# A minibinder against an arginine and its hydrophobic neighbors

An arginine projects from a strand of the target, a DUF4157 domain-containing protein from Marinilabiliaceae, beside helices lined with phenylalanine and leucine. A 67-residue minibinder meets this surface mainly with its first and third helices. All structures and binding outcomes here come from computation rather than experiment.

Target sequence: MKLKDITTSIKNLIFLSSIPISGKVQTNKNNYWQRGSLKVDAVFKDNYLQNFLVPYIQFEDLHACKIRIKTKKLKTTMTARPGFASLFMGKKNRQYIIHVNTDEAFKGVLLANVPEEARIGLFAHELMHIRDYESRKVTGVLKRGLQYLSKNGKRNVEHYTDSLTISAGFGEQLFQWAAYVLYDSEASEDYKAFKSDIYMSPITIYNKMNRLDWNK

Starting binder: MFELALKFVILVNVGEERFGPASLELDESDPLVKKYRAKFEKLSDDELFAEAKKAYDRADEALMDPN

A model of the two together, with the target as the first chain:
């Protein structure tokens, strides 16, 4: 066990102990876990929460955001978006929903098969989507939705989000996520082509990390 | 609220029908804008909200499909 791993675990424990427990849901069924503004279904809590907390703890501006993590059948690995109804309830009531794909028939990448450092990169990327949405009024959020109607629009948004992820200090982990998808995963060639077309390549991520290092 | 939802629903439907880049602004001279405005502007608030949610969900899902 590396010293970094021990330090990260201690930081996660300190974070968990410092966030007030919401008394909103403590049910006999235990269908979800909640701490402060973060609410997580049991499957995600049991398998991925420690990896998610690595970037989440560092992004203190997001700790006041209502974030729910749920499992769902999807056509990609994960998504992060404002809940539609919450957009119309005032910004302080805005709720962000992260969906995690559990469709075993999915020909892409499922989180269960992803190495931990790559998971951290993916989670940081999804949290950067939330940071981007949090900076926007309702019209700006809907404008992002319109951008997803075309490949070029989606590519621009996803490249911007990857840039935010690198700038936030998770470039290495994002690189490992991008490389895993393209080079190590059993995803279909169609899914890998989609990822290559829309997201930053591993080489691009590496080059942007080096430019930021040199400019400091 | 109604006006923003109406604008959004019109723009999503126009973008889907054209199979091309979506406009971010309404062009009231566009025949497709006129078509979808006529379809959606007579809906009740609840009906339009439901259509806007469907459009919101479709816009995300359509772009995530690799095919």
């Amino acid at each position: 066990m590396k010293l970094k791993d021990i330090t990260t675990s201690i930081k996660n424990l300190i974070f968990l102990s410092s966030i007030p427990i919401s008394g909103k849901v403590q049910t006999n069924k235990n269908n979800y876990w909640q701490r402060g503004s973060l609410k997580v279904d049991a499957v995600f809590k049991d398998n991925y929460l420690q990896n998610f907390l690595v970037p989440y703890i560092q992004f203190e501006d997001l700790h006041a955001c209502k974030i729910r993590i749920k499992t769902k059948k999807l056509k990609t690995t994960m998504t992060a978006r404002p809940g539609f109804a919450s957009l119309f309830m005032g910004k302080k009531n805005r709720q962000y929903i992260i969906h995690v794909n559990t469709d075993e028939a999915f020909k892409g990448v499922l989180l269960a098969n992803v190495p931990e450092e790559a998971r951290i990169g993916l989670f940081a990327h999804e949290l950067m989507h939330i940071r981007d949405y949090e900076s926007r009024k309702v019209t700006g959020v809907l404008k992002r939705g319109l951008q997803y109607l075309s490949k070029n629009g989606k590519r621009n948004v996803e490249h911007y989000t990857d840039s935010l992820t690198i700038s936030a200090g998770f470039g290495e982990q994002l690189f490992q996520w991008a490389a895993y998808v393209l080079y190590d995963s059993e995803a279909s060639e169609d899914y890998k082509a989609f990822k290559s077309d829309i997201y930053m390549s591993p080489i691009t991520i590496y080059n942007k990390m080096n430019r930021l290092d040199w400019n400091k | 609220m109604f006006e923003l939802a109406l604008k959004f629903v019109i723009l999503v439907n126009v973008g889907e029908e054209r199979f091309g880049p979506a406009s971010l602004e309404l062009d009231e001279s566009d025949p497709l804008v006129k078509k979808y405005r006529a379809k959606f502007e007579k809906l009740s608030d609840d009906e339009l909200f439901a259509e806007a949610k469907k459009a919101y969900d479709r816009a995300d899902e359509a772009l995530m499909d690799p095919n």

The arginine is target R81, which initially forms a salt bridge with binder D60 and lies against binder Y56. Helix 3 of the binder also covers target F84, while helix 1 rests on target L142 and L146. Below, positions up to 67 belong to the binder and higher numbers to the target. Each candidate is made from, and compared with, the best design so far, called the incumbent.

## The end of helix 3 and the start of helix 1

Evaluating L to R at position 63 suggests much better binding to the target. The leucine, late in helix 3, touches target Y148, L149, S150 and K154. The arginine stays against Y148, hydrogen-bonds to it, reaches T79 and forms a salt bridge with E158, so a long, charged side chain appears to suit these polar surroundings. Binder D57 also pairs with R81, and D65 gains a backbone hydrogen bond to K154. This candidate becomes the incumbent.

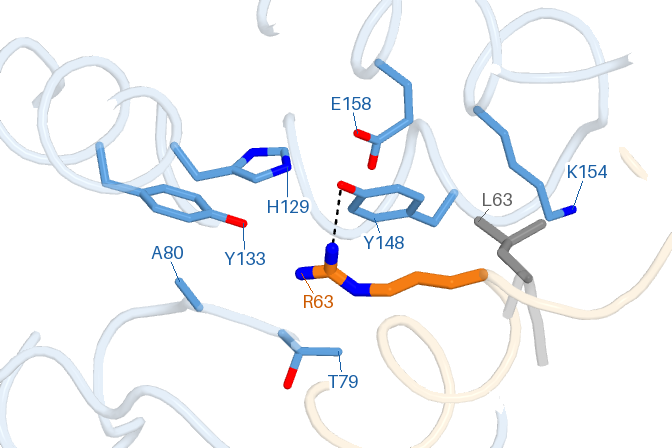
L to R at position 63, with the old side chain gray, the new one orange, and target residues including T79, Y148 and E158 blue. These views use one predicted model apiece and draw its polar contacts as dashes; only those that persist from model to model count as bonds in the text.

With R to L at position 63 and M to E at position 64, predicted binding weakens sharply. Leucine touches T79 and Y148 but cannot make the arginine's polar bonds, and the bridge from D57 to R81 disappears. Glutamate bonds to the K75 backbone but gives up the methionine's contacts with Y191 and F194. Either change may contribute, and neither is kept.

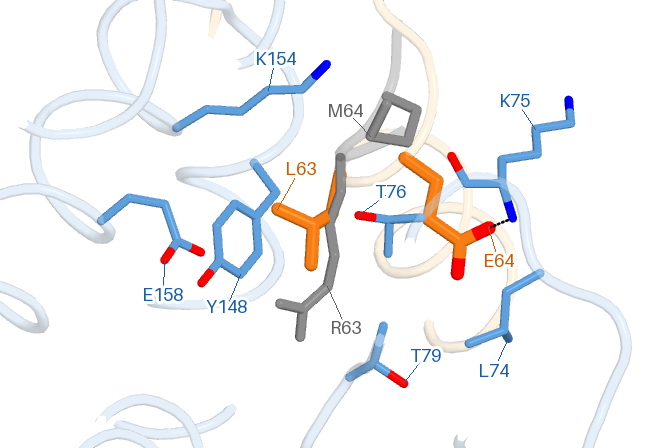
R to L at position 63 and M to E at position 64, near target K75, T76, T79 and Y148.

The computed effect of A to I at position 5 with D to T at position 65 is an improvement on the incumbent. In helix 1, the alanine has no stable partner, whereas isoleucine reaches target F88, plausibly burying more of its ring. In the tail, threonine preserves the backbone bond to K154, and binder N67 gains contacts with S150 and K154. Although L4 loses V138 and Y56 loses L142, both changes carry forward.

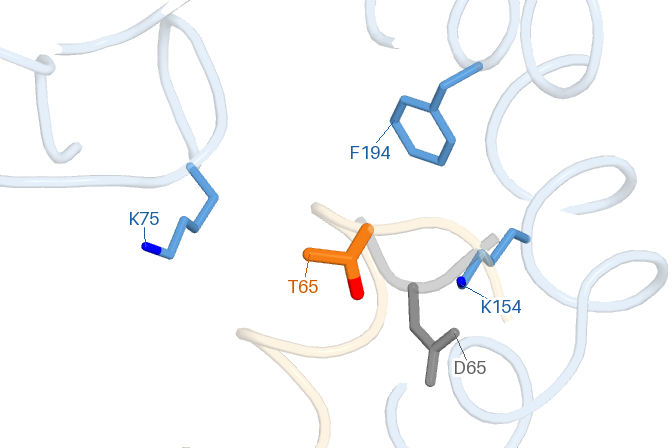
D to T at position 65, with target K75, K154 and F194.

Following R to N at position 63, modelled binding is greatly reduced. In this incumbent the arginine lies against T79 and Y148 and hydrogen-bonds to Y148 and the A80 backbone. Asparagine retains only the packing against Y148, and N67 loses its new contacts. Polarity without reach seems insufficient, and arginine stays.

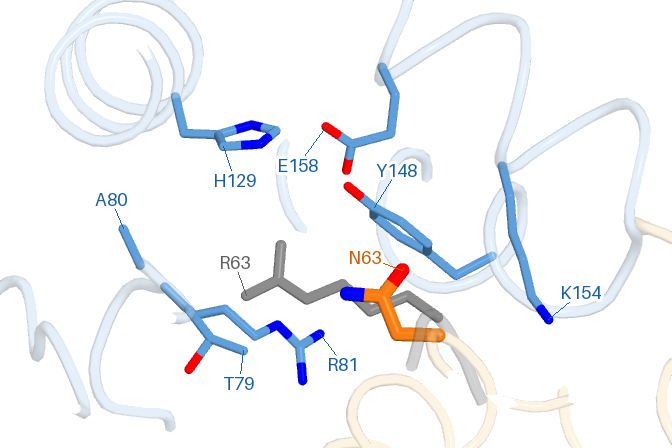
R to N at position 63, near target T79, A80 and Y148.

## The surface from target F84 to L149

After K to Y at position 53 and A to F at position 62, the target is expected to be bound less well than by the incumbent. Both sites are in helix 3. Tyrosine touches F84 as lysine does, and phenylalanine adds L149 while keeping the backbone bond to K154. However, R63 loses its hydrogen bond to Y148, which may outweigh the added packing. The pair is dropped.

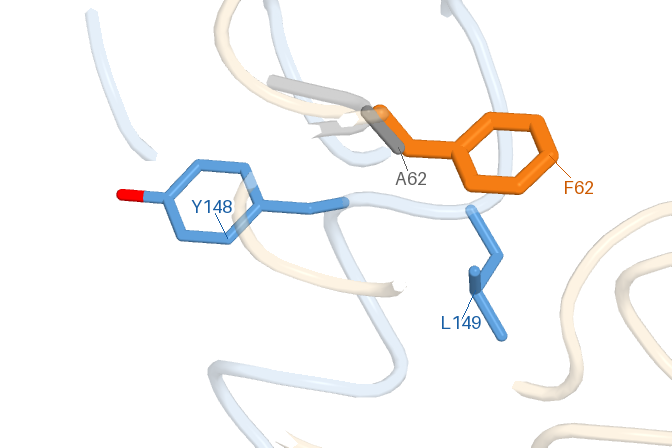
A to F at position 62, with target Y148 and L149.

Assessing L to V at position 24 with A to P at position 52 suggests far poorer binding. In the incumbent, loop residue L24 touches T139 and L146, and A52 touches F84. The candidate cannot be placed reliably on the target, so its contacts are unknown. Proline lacks the backbone hydrogen a helix relies on and may disrupt helix 3. The incumbent stands.

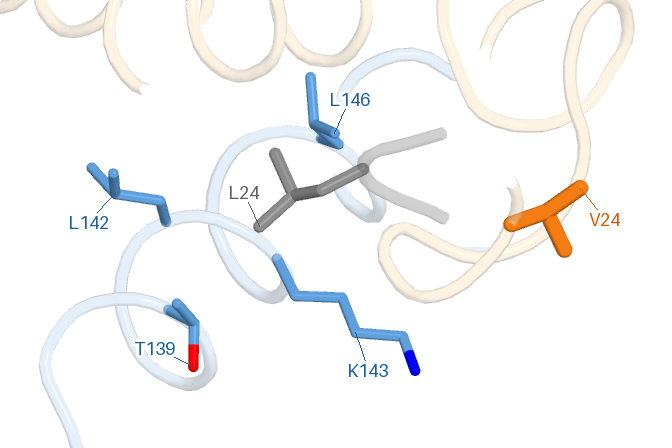
L to V at position 24, laid onto the earlier design's pose beside target T139, L142, K143 and L146.

With L to A at position 11 and A to G at position 52, predicted binding improves. Alanine still touches L146, while glycine only grazes F84. The gains appear elsewhere in helix 1, where L4 meets V138, I5 meets F84 and V12 meets L146. Smaller side chains may let this helix settle closer, though neither change is tested alone. Both enter the incumbent.

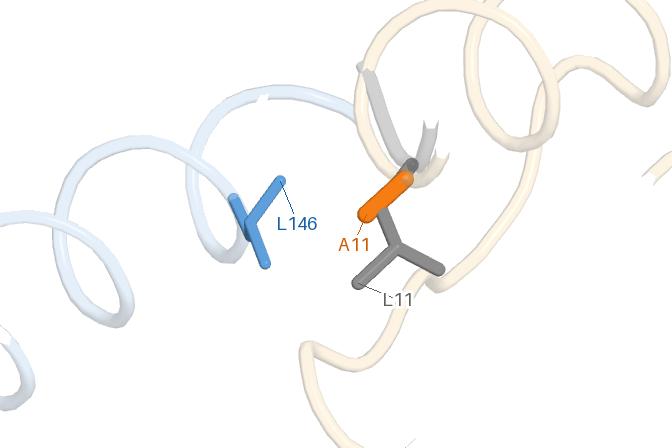
L to A at position 11, with target L146.

The modelled effect of E to N at position 16 with L to V at position 24 is a reduction in binding. Either residue at position 16, in helix 1, merely brushes L149. Valine keeps K143 and L146 but loses the leucine's contact with T139, and V12 slips off L146. The shorter loop side chain is a plausible cause, and neither change is retained.

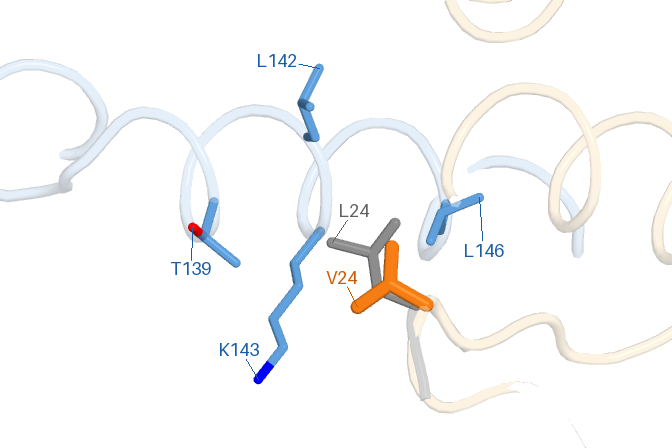
L to V at position 24, with target T139, L142, K143 and L146.

Following V to W at position 12 and D to I at position 60, computed binding is essentially unaltered. Tryptophan touches the same L146 and L149 as valine. Isoleucine stays against R81 but forfeits the salt bridge. That bridge may be dispensable, or the larger ring may compensate; the contacts do not settle which. The incumbent remains.

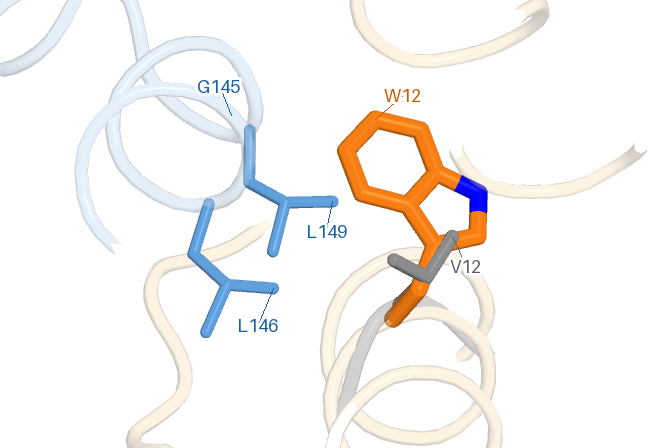
V to W at position 12, with target G145, L146 and L149.

After V to F at position 12 and K to L at position 53, the target is expected to be bound about as well as by the incumbent. Phenylalanine keeps L146 and L149, and leucine takes over the lysine's contact with F84, perhaps standing in for its hydrocarbon stem. Neither finds a new partner, and neither is adopted.

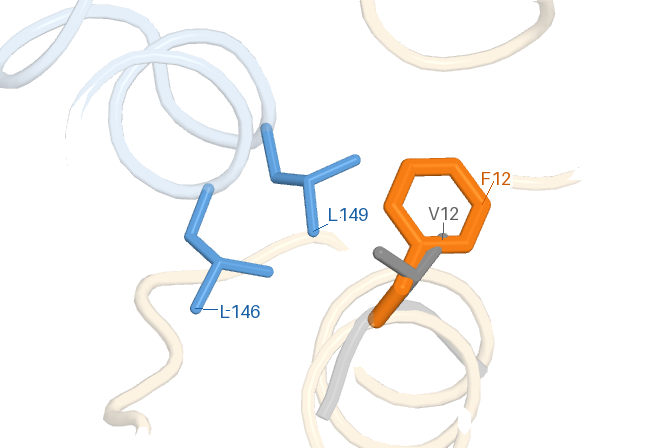
V to F at position 12, with target L146 and L149.

Modelling G to A at position 15 with K to A at position 53 suggests much poorer binding. In the incumbent, G15 of helix 1 skims L149 and K53 rests on F84. No dependable arrangement emerges for the candidate. An added methyl group might crowd position 15, or shortening the lysine might uncover F84. Both changes are discarded.

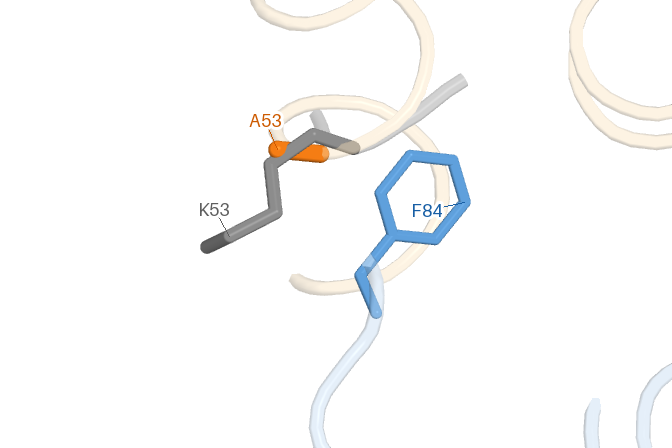
K to A at position 53, with target F84.

## Target F88 and the site beside P82

With M to A at position 1, predicted binding holds steady. The terminal methionine lies against F88, which alanine scarcely reaches. That contact seems expendable, perhaps because binder I5 and F49 also cover the ring. The incumbent keeps its methionine.

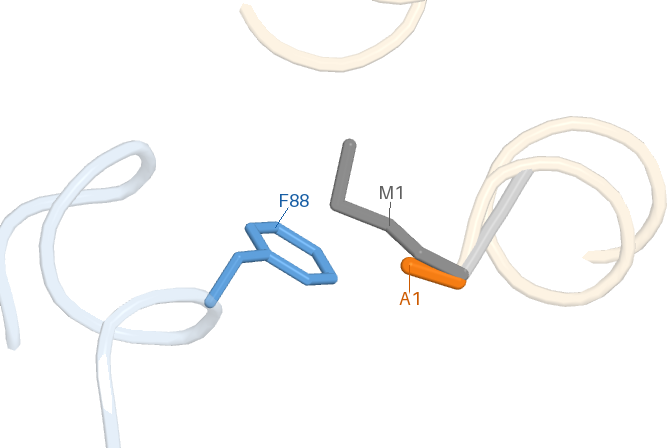
M to A at position 1, with target F88.

The computed effect of E to L at position 16 with Y to F at position 56 is roughly neutral. Leucine makes fuller contact with L149 than glutamate does. Phenylalanine loses the tyrosine's hydrogen bond to the P82 backbone but remains among R81, P82, F84, L87 and L142, and adds V141. The ring may matter more than the hydroxyl, unless the leucine masks a loss. The incumbent is unchanged.

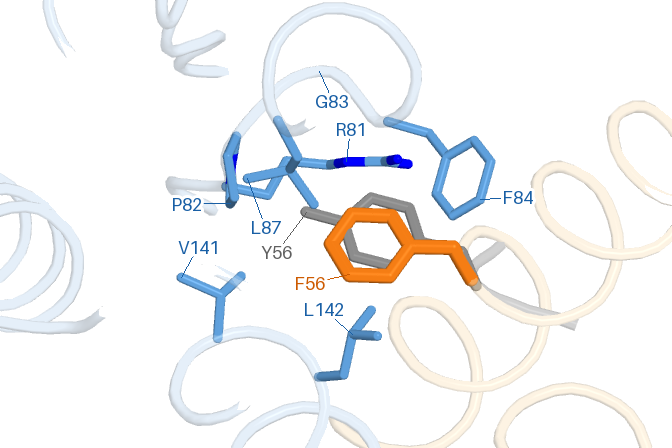
Y to F at position 56, near target R81, P82, F84, L87 and L142.

Following F to L at position 49 and Y to W at position 56, modelled binding is reduced. F49, in helix 3, spans F84, A85 and F88, whereas leucine touches only F84. Tryptophan keeps a bond to the P82 backbone and trades L87 for V141 and G145, while R63 loses its bond to A80. Lost coverage or the bulkier ring could be responsible, and the pair is set aside.

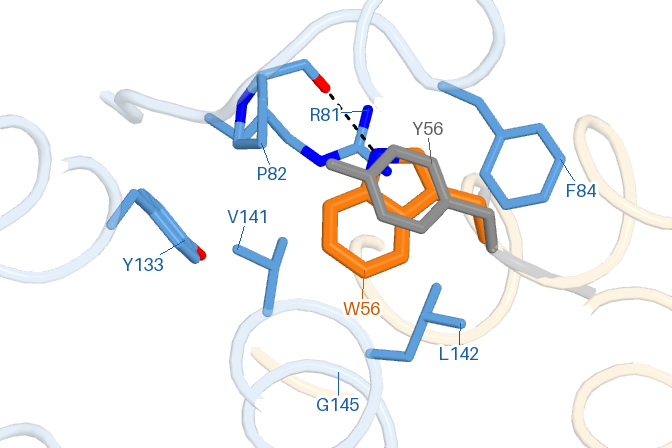
Y to W at position 56, near target R81, P82, F84, V141 and G145.

After F to E at position 8 and Y to F at position 56, the target is expected to be bound far less well than by the incumbent. F8 spans L142 and L146; glutamate loses L146 and brings a charge to a nonpolar surface. F56 loses R81 and the bond to P82. Because F56 is tolerated in an earlier pairing, glutamate is the likelier cause. Neither change is kept.

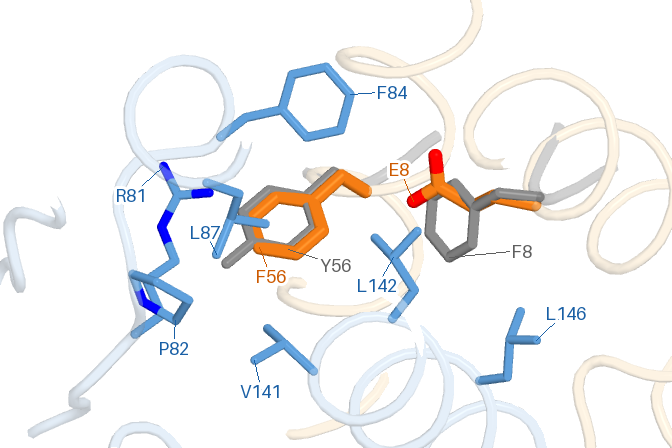
F to E at position 8 and Y to F at position 56, near target R81, P82, F84, L142 and L146.

## The whole interface

The best design overall carries I5, A11, G52, R63 and T65. It is predicted to bind far better than the start, with a confidently modelled interface.

Final binder: MFELILKFVIAVNVGEERFGPASLELDESDPLVKKYRAKFEKLSDDELFAEGKKAYDRADEARMTPN

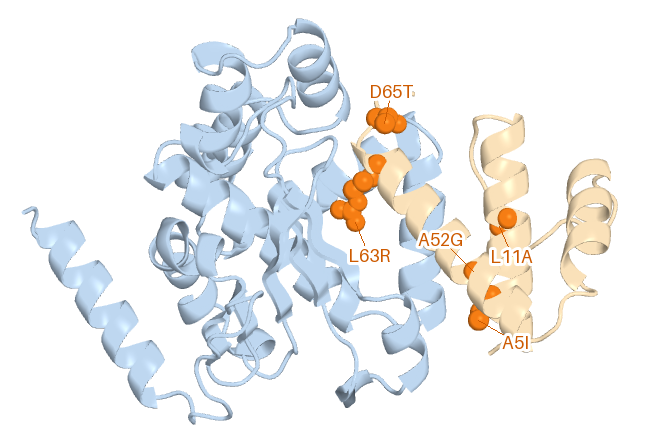
The final complex, with the target pale blue, the binder pale orange, and side chains that differ from the start as orange spheres.

The predictions most clearly favor arginine at binder position 63, where it reaches target T79, A80 and Y148; leucine and asparagine both fare much worse. Nearby, D57 and D60 pair with target R81, although the need for an acid at position 60 is unproven.

Across the hydrophobic surface, the predictions favor phenylalanine at position 8 and leucine at 24 against the helix bearing target L146, isoleucine at 5 and phenylalanine at 49 over F84 and F88, and tyrosine or phenylalanine at 56 beside P82. Small residues at 11 and 52 do well together, while extra bulk at 12 brings no evident gain. These preferences rest on paired changes, as do the cautions: the models argue against charge at position 8, proline in helix 3, shorter side chains at 24 and 49, and alanine at both 15 and 53.